Designing a minibinder against a Pseudomonas PAAR domain

The target was a PAAR domain-containing protein from Pseudomonas, or possibly one domain of it. Its site was a largely hydrophobic surface, where a short strand and several loops offered backbone groups for hydrogen bonding.

Target sequence: MLPLVRVGDSMSPFGGEVLEGHYEAFGQPVACVGDQARCELHGLTHIAEGTSVAIMDGKLVALHGHECDCGCTLVSSLAASFMVVAP

Starting minibinder, 69 residues: QNEEPLLSILLRDDNGNDVFFEVFRVDKDTVKVIRTDADGTETEEEHEAGEDFSVEFYKEDGIIKPTVN

In silico complex, binder last:
């Protein structure tokens, strides 16, 4: 099981920040495929991976470890109890 | 029997009220969605769902609702 990613969450390995999201989970909008992020090394980028299990506004929800177009990965700030289980 | 949810998420509606969704596998063809509203009210709905199901969240009159596909 992997936690979802929200606005304000970081990126690996160079750092960064998720900038765009949908709805509000635990106080921050949920990141989905196509949403904007800023990588400290690569600059502005978009989320490229998501789970097919959960969809918001027609977009796949992004999970911890999913990639952006720049090749960096998303890092969730959530505990395991706020998870989406990938098949 | 599996008591661990396939999905668990706390969302906030347009009125600022939290709503909690949990999705459990009932059998190979069925999932159940448990919704817990801010006032503690629980509702449960079963949906036909194969191995490759998805849950889409949408808003209706400011209220967040799930659809199982």
């Amino acid at each position: 099981m992997l936690p979802l990613v929200r606005v304000g969450d970081s990126m690996s390995p160079f750092g960064g920040e998720v900038l765009e999201g949908h709805y509000e989970a635990f106080g921050q909008p949920v990141a989905c495929v196509g949403d904007q992020a800023r990588c400290e090394l690569h600059g502005l980028t978009h989320i490229a991976e998501g789970t097919s299990v959960a969809i918001m506004d027609g977009k796949l929800v992004a999970l911890h470890g999913h990639e952006c177009d720049c090749g960096c990965t998303l890092v969730s700030s959530l505990a395991a109890s706020f998870m989406v289980v990938a098949p | 029997q599996n008591e661990e949810p396939l999905l668990s998420i706390l969302l906030r509606d347009d009125n600022g009220n939290d709503v909690f969704f949990e999705v459990f596998r009932v059998d190979k063809d069925t999932v159940k969605v448990i919704r817990t509203d801010a006032d503690g009210t629980e509702t449960e709905e079963e949906h036909e769902a194969g191995e490759d199901f998805s849950v889409e969240f949408y808003k209706e009159d400011g209220i967040i609702k799930p659809t199982v596909n």

Binder strand 1 made backbone hydrogen bonds with target E24, M83 and V85, and strand 5 with target V53 and I55. Each trial modified the best design so far, called the parent. All structures and outcomes here were computed predictions about the interface, not measurements.

Trial 1, F20L, replaced a strand 2 phenylalanine that had no lasting target contact. Binding-wise, the variant was predicted to be about unchanged. Leucine found no steady partner either, so the position probably contributed little.

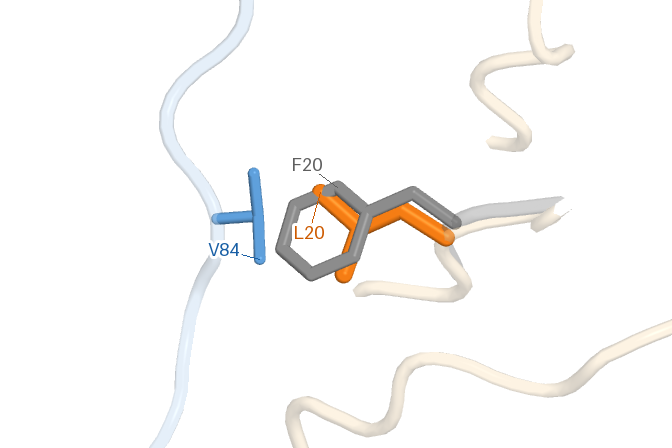
F20L beside target V84, with the old side chain gray, the new one orange and target residues blue. The close-ups each come from a single predicted structure, whose polar contacts are dashed; a bond that most other predictions lack is treated as absent in the text.

Trial 2, F53Y, added a hydroxyl to a binder loop residue resting on target V53. In the model, this neither helped nor hurt binding appreciably. Tyrosine kept the contact, suggesting that either ring served.

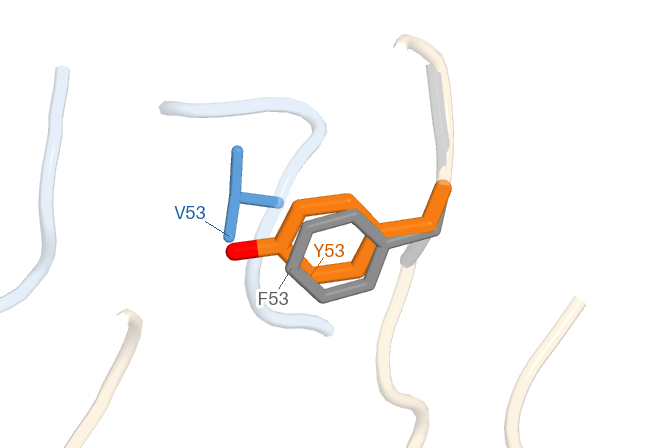
F53Y beside target V53.

Trial 3, L11R+E56Y, replaced residues lying against target M56 and I55, respectively. The computed verdict was greatly reduced binding. No reliable pose emerged; a charge on hydrophobic target M56 was a plausible cause, though neither replacement was tested alone.

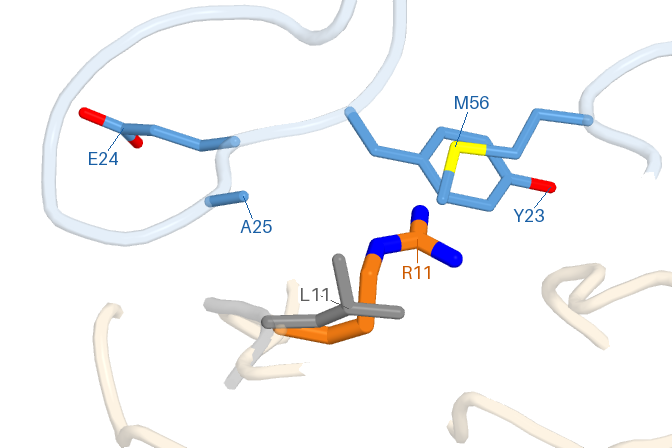
L11R overlaid on the parent's pose, with target Y23, E24, A25 and M56.

Trial 4, P5R+I9V, changed strand 1, where proline grazed target M1 and V85 and isoleucine touched target L4. Predicted binding was essentially unchanged. Arginine only brushed the target, while valine met target M83, perhaps trading one hydrophobic contact for another.

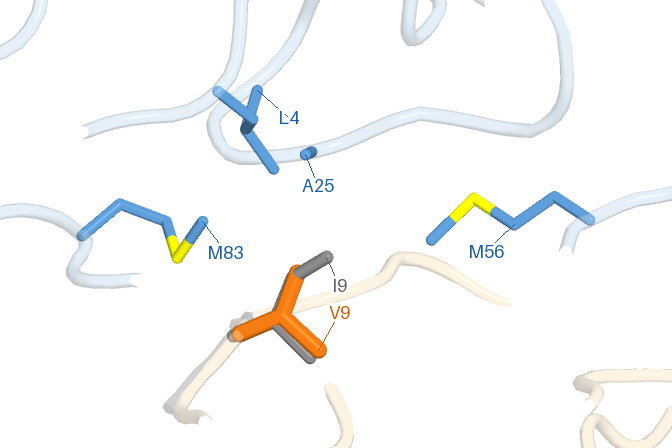
I9V with target L4, A25, M56 and M83.

Trial 5 was L7M+L10P+E56D. Binder L7 had touched target A54 and V84, L10 target F26, and E56 target I55. The combination helped predicted binding and became the parent. Methionine additionally reached target V53, proline added target F82, and aspartate stayed on target I55. Broader hydrophobic packing may explain the gain, but no single replacement could be credited.

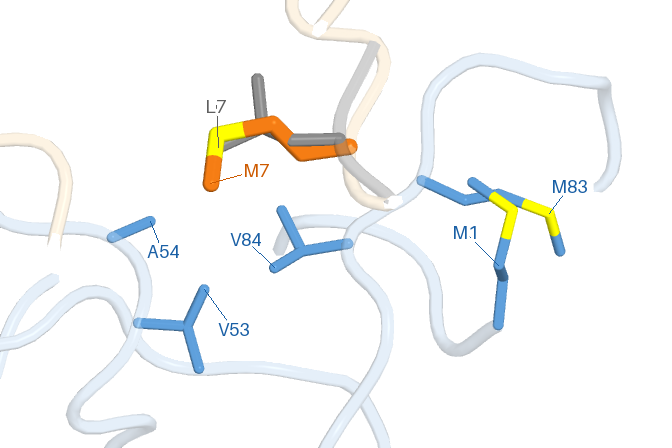
L7M with target V53, A54 and V84.

Trial 6, L11M+F20I, replaced a leucine on target Y23 and M56 and a phenylalanine that now touched target F82. The modelled verdict was roughly unchanged binding. Methionine kept both partners while isoleucine lost contact, again suggesting a minor role for binder position 20.

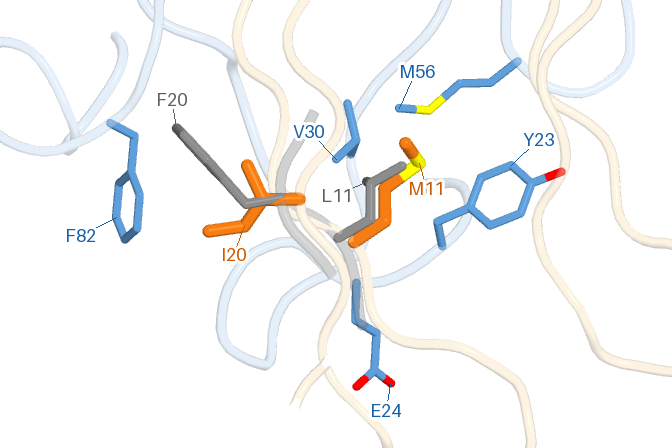
L11M+F20I with target Y23, M56 and F82.

Trial 7, I9L+P10H, altered the isoleucine on target M56 and V84 and the proline on target F26 and F82. The variant's predicted binding was impaired. Histidine retained both aromatic partners, but leucine only skimmed the surface, and binder F20 left target F82. Looser packing may have been responsible.

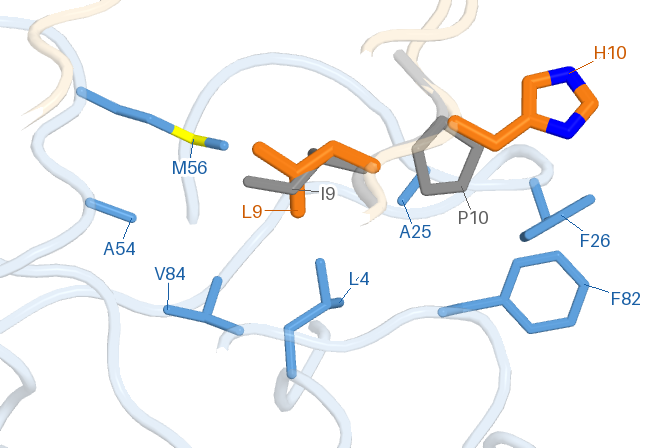
I9L+P10H with target F26, M56, F82 and V84.

Trial 8 was L11Y+D56A+K59Y. Binder L11 had touched target Y23 and M56, D56 target I55, and K59 target Y23, also through a backbone hydrogen bond. These replacements badly hurt computed binding. The binder could not be placed with confidence; two tyrosines may have crowded the space around target Y23.

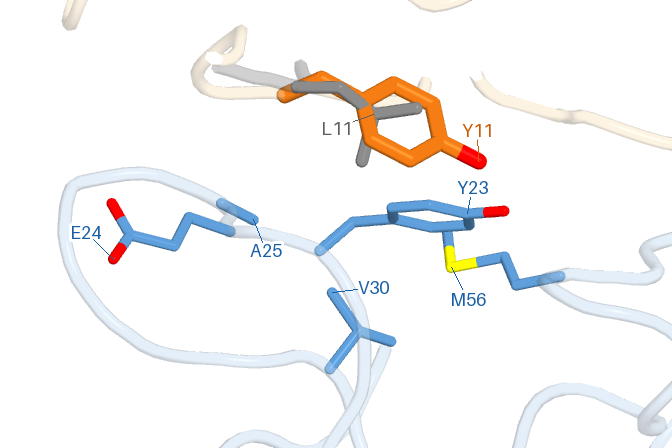
L11Y with target Y23, V30 and M56.

Trial 9 was M7R+I9K+F57D. Together, the old side chains had covered target V53, A54, M56 and V84. The predicted verdict was sharply reduced binding. No dependable pose remained, probably because burying three charges on a hydrophobic surface was costly.

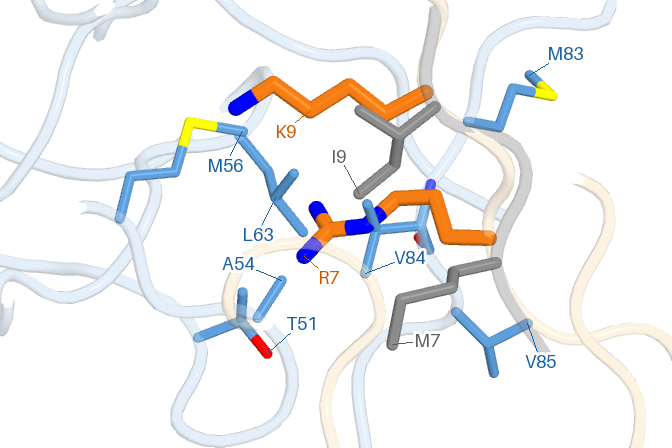
M7R+I9K overlaid on the parent's pose, with target A54, M56 and V84.

Trial 10, S8A+S54V, replaced one serine bonded through its backbone to target M83 and another touching target V53. Binding-wise, the variant was predicted to be improved, and it became the parent. Alanine kept the backbone bond, valine met target I55, and binder L6 gained packing against target V85, although some other contacts lapsed. Valine's hydrophobicity and preference for strands may have helped, but its effect was not isolated.

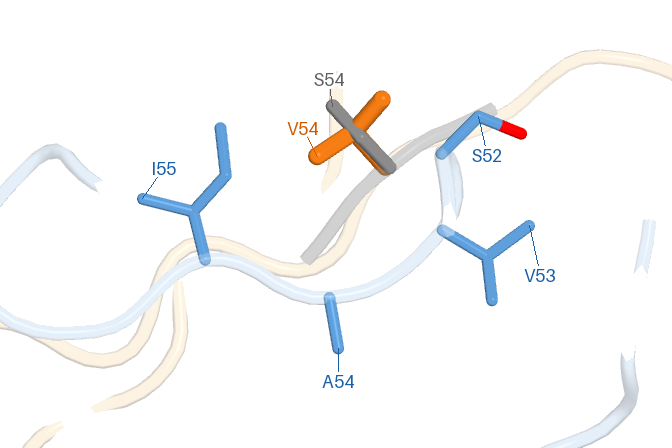
S54V with target S52, V53, A54 and I55.

Trial 11, R12K, changed a strand 1 residue whose backbone paired with target E24. This made little difference to modelled binding. Lysine preserved both the bond and the positive charge, which probably sufficed.

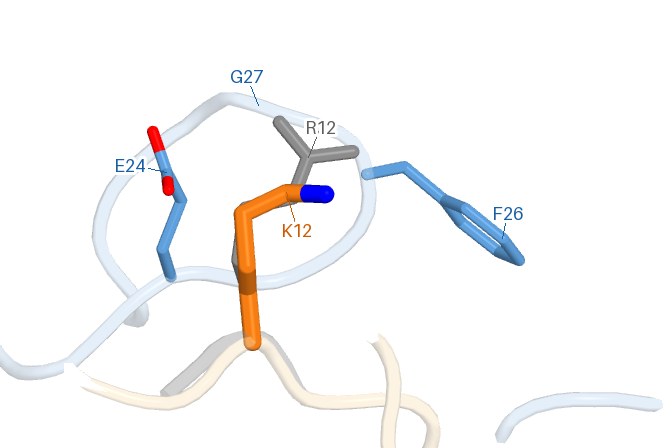
R12K with target E24, F26 and G27.

Trial 12 was L6V+M7I+F53V. Binder L6 had rested on target V85, M7 on target V53 and A54, and F53 only lightly on target S52 and V53. The computed verdict was reduced binding. Binder V6 kept its backbone bond but lost its packing, I7 lost target A54, and the loop contact stayed faint. The beta-branched side chains on strand 1 may have lacked reach.

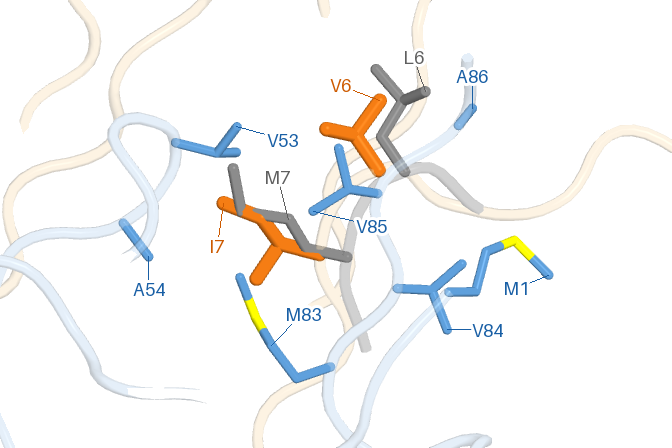
L6V+M7I with target V53, A54, V84 and V85.

Trial 13, A8G+P10L+R12K, replaced the proline on target F26 and F82 and the flanking residues bonded to target M83 and E24. Predicted binding was severely impaired. Leucine gained a backbone bond to target F26 but lost target F82, and binder L6 separated from target V85. Since R12K alone was tolerated, the likelier cause was greater flexibility from adding glycine and removing proline.

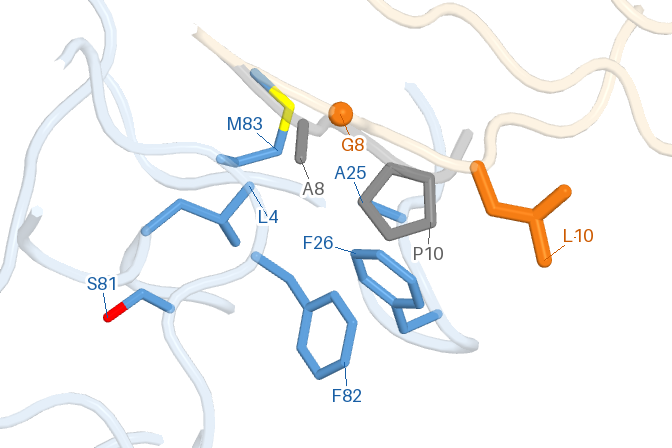
A8G+P10L with target F26, F82 and M83.

Trial 14 was M7G+A8E+D56L. Binder M7 had touched target V53 and A54, A8 had paired with target M83, and D56 had lain on target I55. The combination greatly hurt modelled binding. Without a trustworthy pose the cause stayed uncertain, though glycine would have removed methionine's packing.

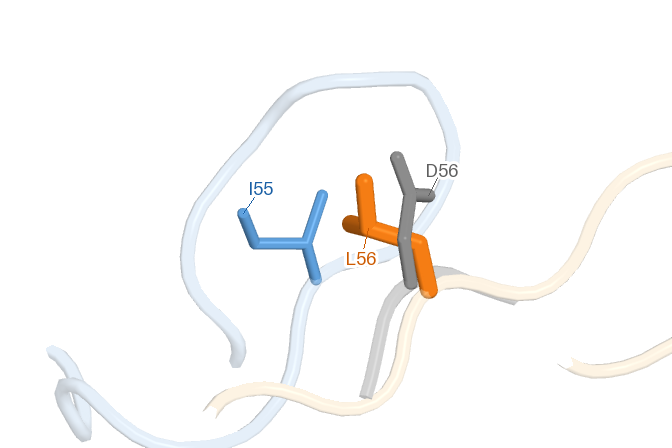
D56L overlaid on the parent's pose, beside target I55.

Trial 15, P5L, replaced a strand 1 proline that just brushed target M1. The predicted verdict was improved binding, and the variant became the parent. Leucine settled against target M1, while binder M7 regained target V84 and binder F53 regained target V53. A longer nonpolar side chain apparently suited a spot where arginine had made little contact.

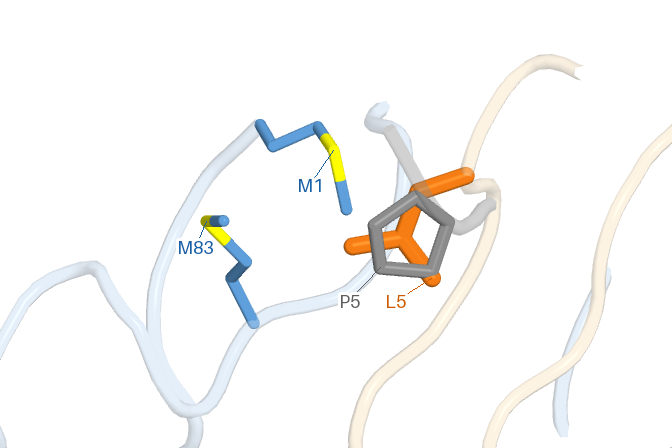
P5L with target M1 and M83.

Trial 16, L6K+F57V+K59M, changed side chains lying on target V85, M56 and Y23, respectively. The variant's computed binding was strongly impaired. Methionine held target Y23, but lysine and valine made only backbone bonds, suggesting that strand pairing could not compensate for lost hydrophobic packing.

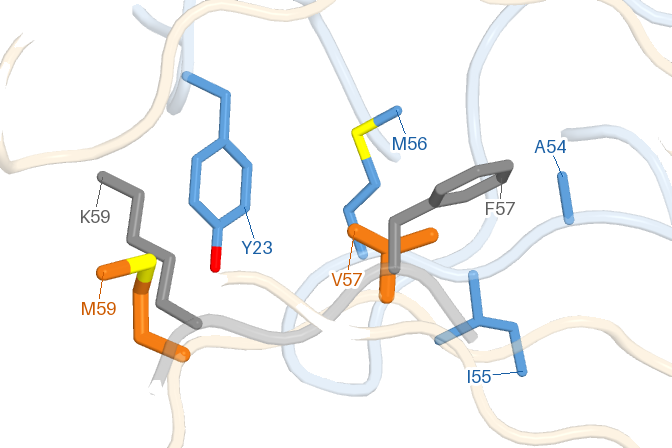
F57V+K59M with target Y23, A54, I55 and M56.

Trial 17, V55P, replaced the strand 5 valine whose backbone paired with target V53 and I55. This severely hurt predicted binding. No convincing pose was found. Proline lacks an amide hydrogen to donate, so it probably broke the pairing.

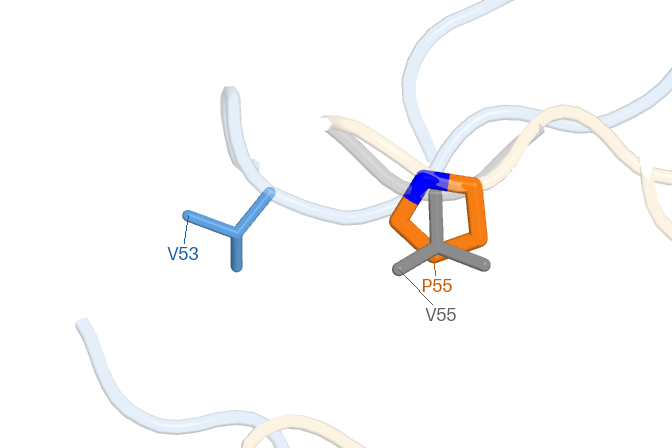
V55P beside target V53.

Trial 18 was M7Y+P10W+V55I. Binder M7 had covered target V53, A54 and V84, P10 had touched target F26 and F82, and V55 had paired with target V53 and I55. The modelled verdict was much reduced binding. The binder's placement was uncertain; two bulky rings may not have fitted, although isoleucine could also have contributed.

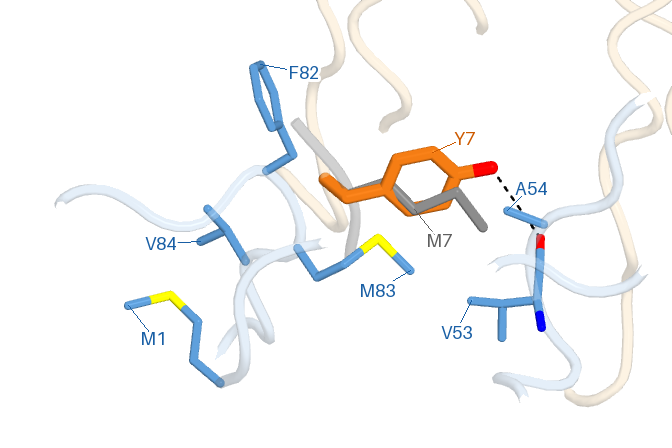
M7Y with target V53, A54 and V84.

The best design came from trial 15 and carried P5L+L7M+S8A+L10P+S54V+E56D. It was predicted to bind far better than the starting design, with a confidently modelled interface.

Final sequence: QNEELLMAIPLRDDNGNDVFFEVFRVDKDTVKVIRTDADGTETEEEHEAGEDFVVDFYKEDGIIKPTVN

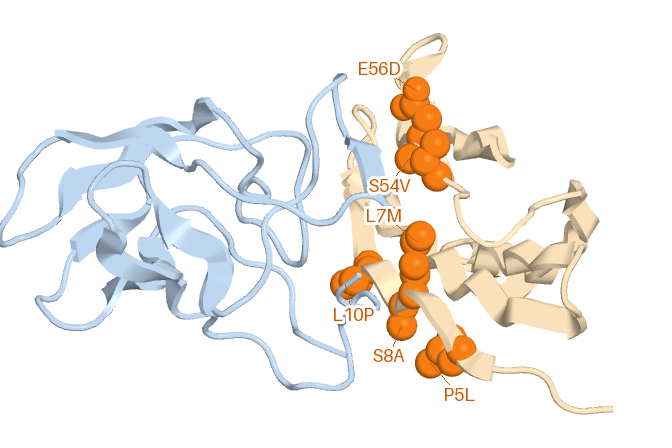
The final complex, with the target pale blue, the binder pale orange and side chains differing from the start as orange spheres.

Overall, the predictions favored two binder strands that hydrogen-bonded to the target backbone, through binder positions 6, 8, 12, 55 and 57, and covered the nearby surface with nonpolar side chains. On strand 1, they favored leucines at 5 and 6 against target M1 and V85, methionine at 7 across target V53, A54 and V84, and alanine at 8. Isoleucine at 9 and leucine or methionine at 11 covered target M56, while proline at 10 met target F26 and F82. On strand 5, they favored valines at 54 and 55, aspartate at 56 beside target I55, and phenylalanine at 57 on target M56. Binder positions 12, 20 and 53 tolerated conservative replacements.

The predictions argued against proline at binder position 55, where the backbone paired with the target. They also disfavored new charges at 6 through 9, 11 or 57, glycine in strand 1, large rings at 7, 10 or 11, and shorter side chains at 6, 7 or 57. Those warnings were less certain individually, because each rested on replacements made in combination.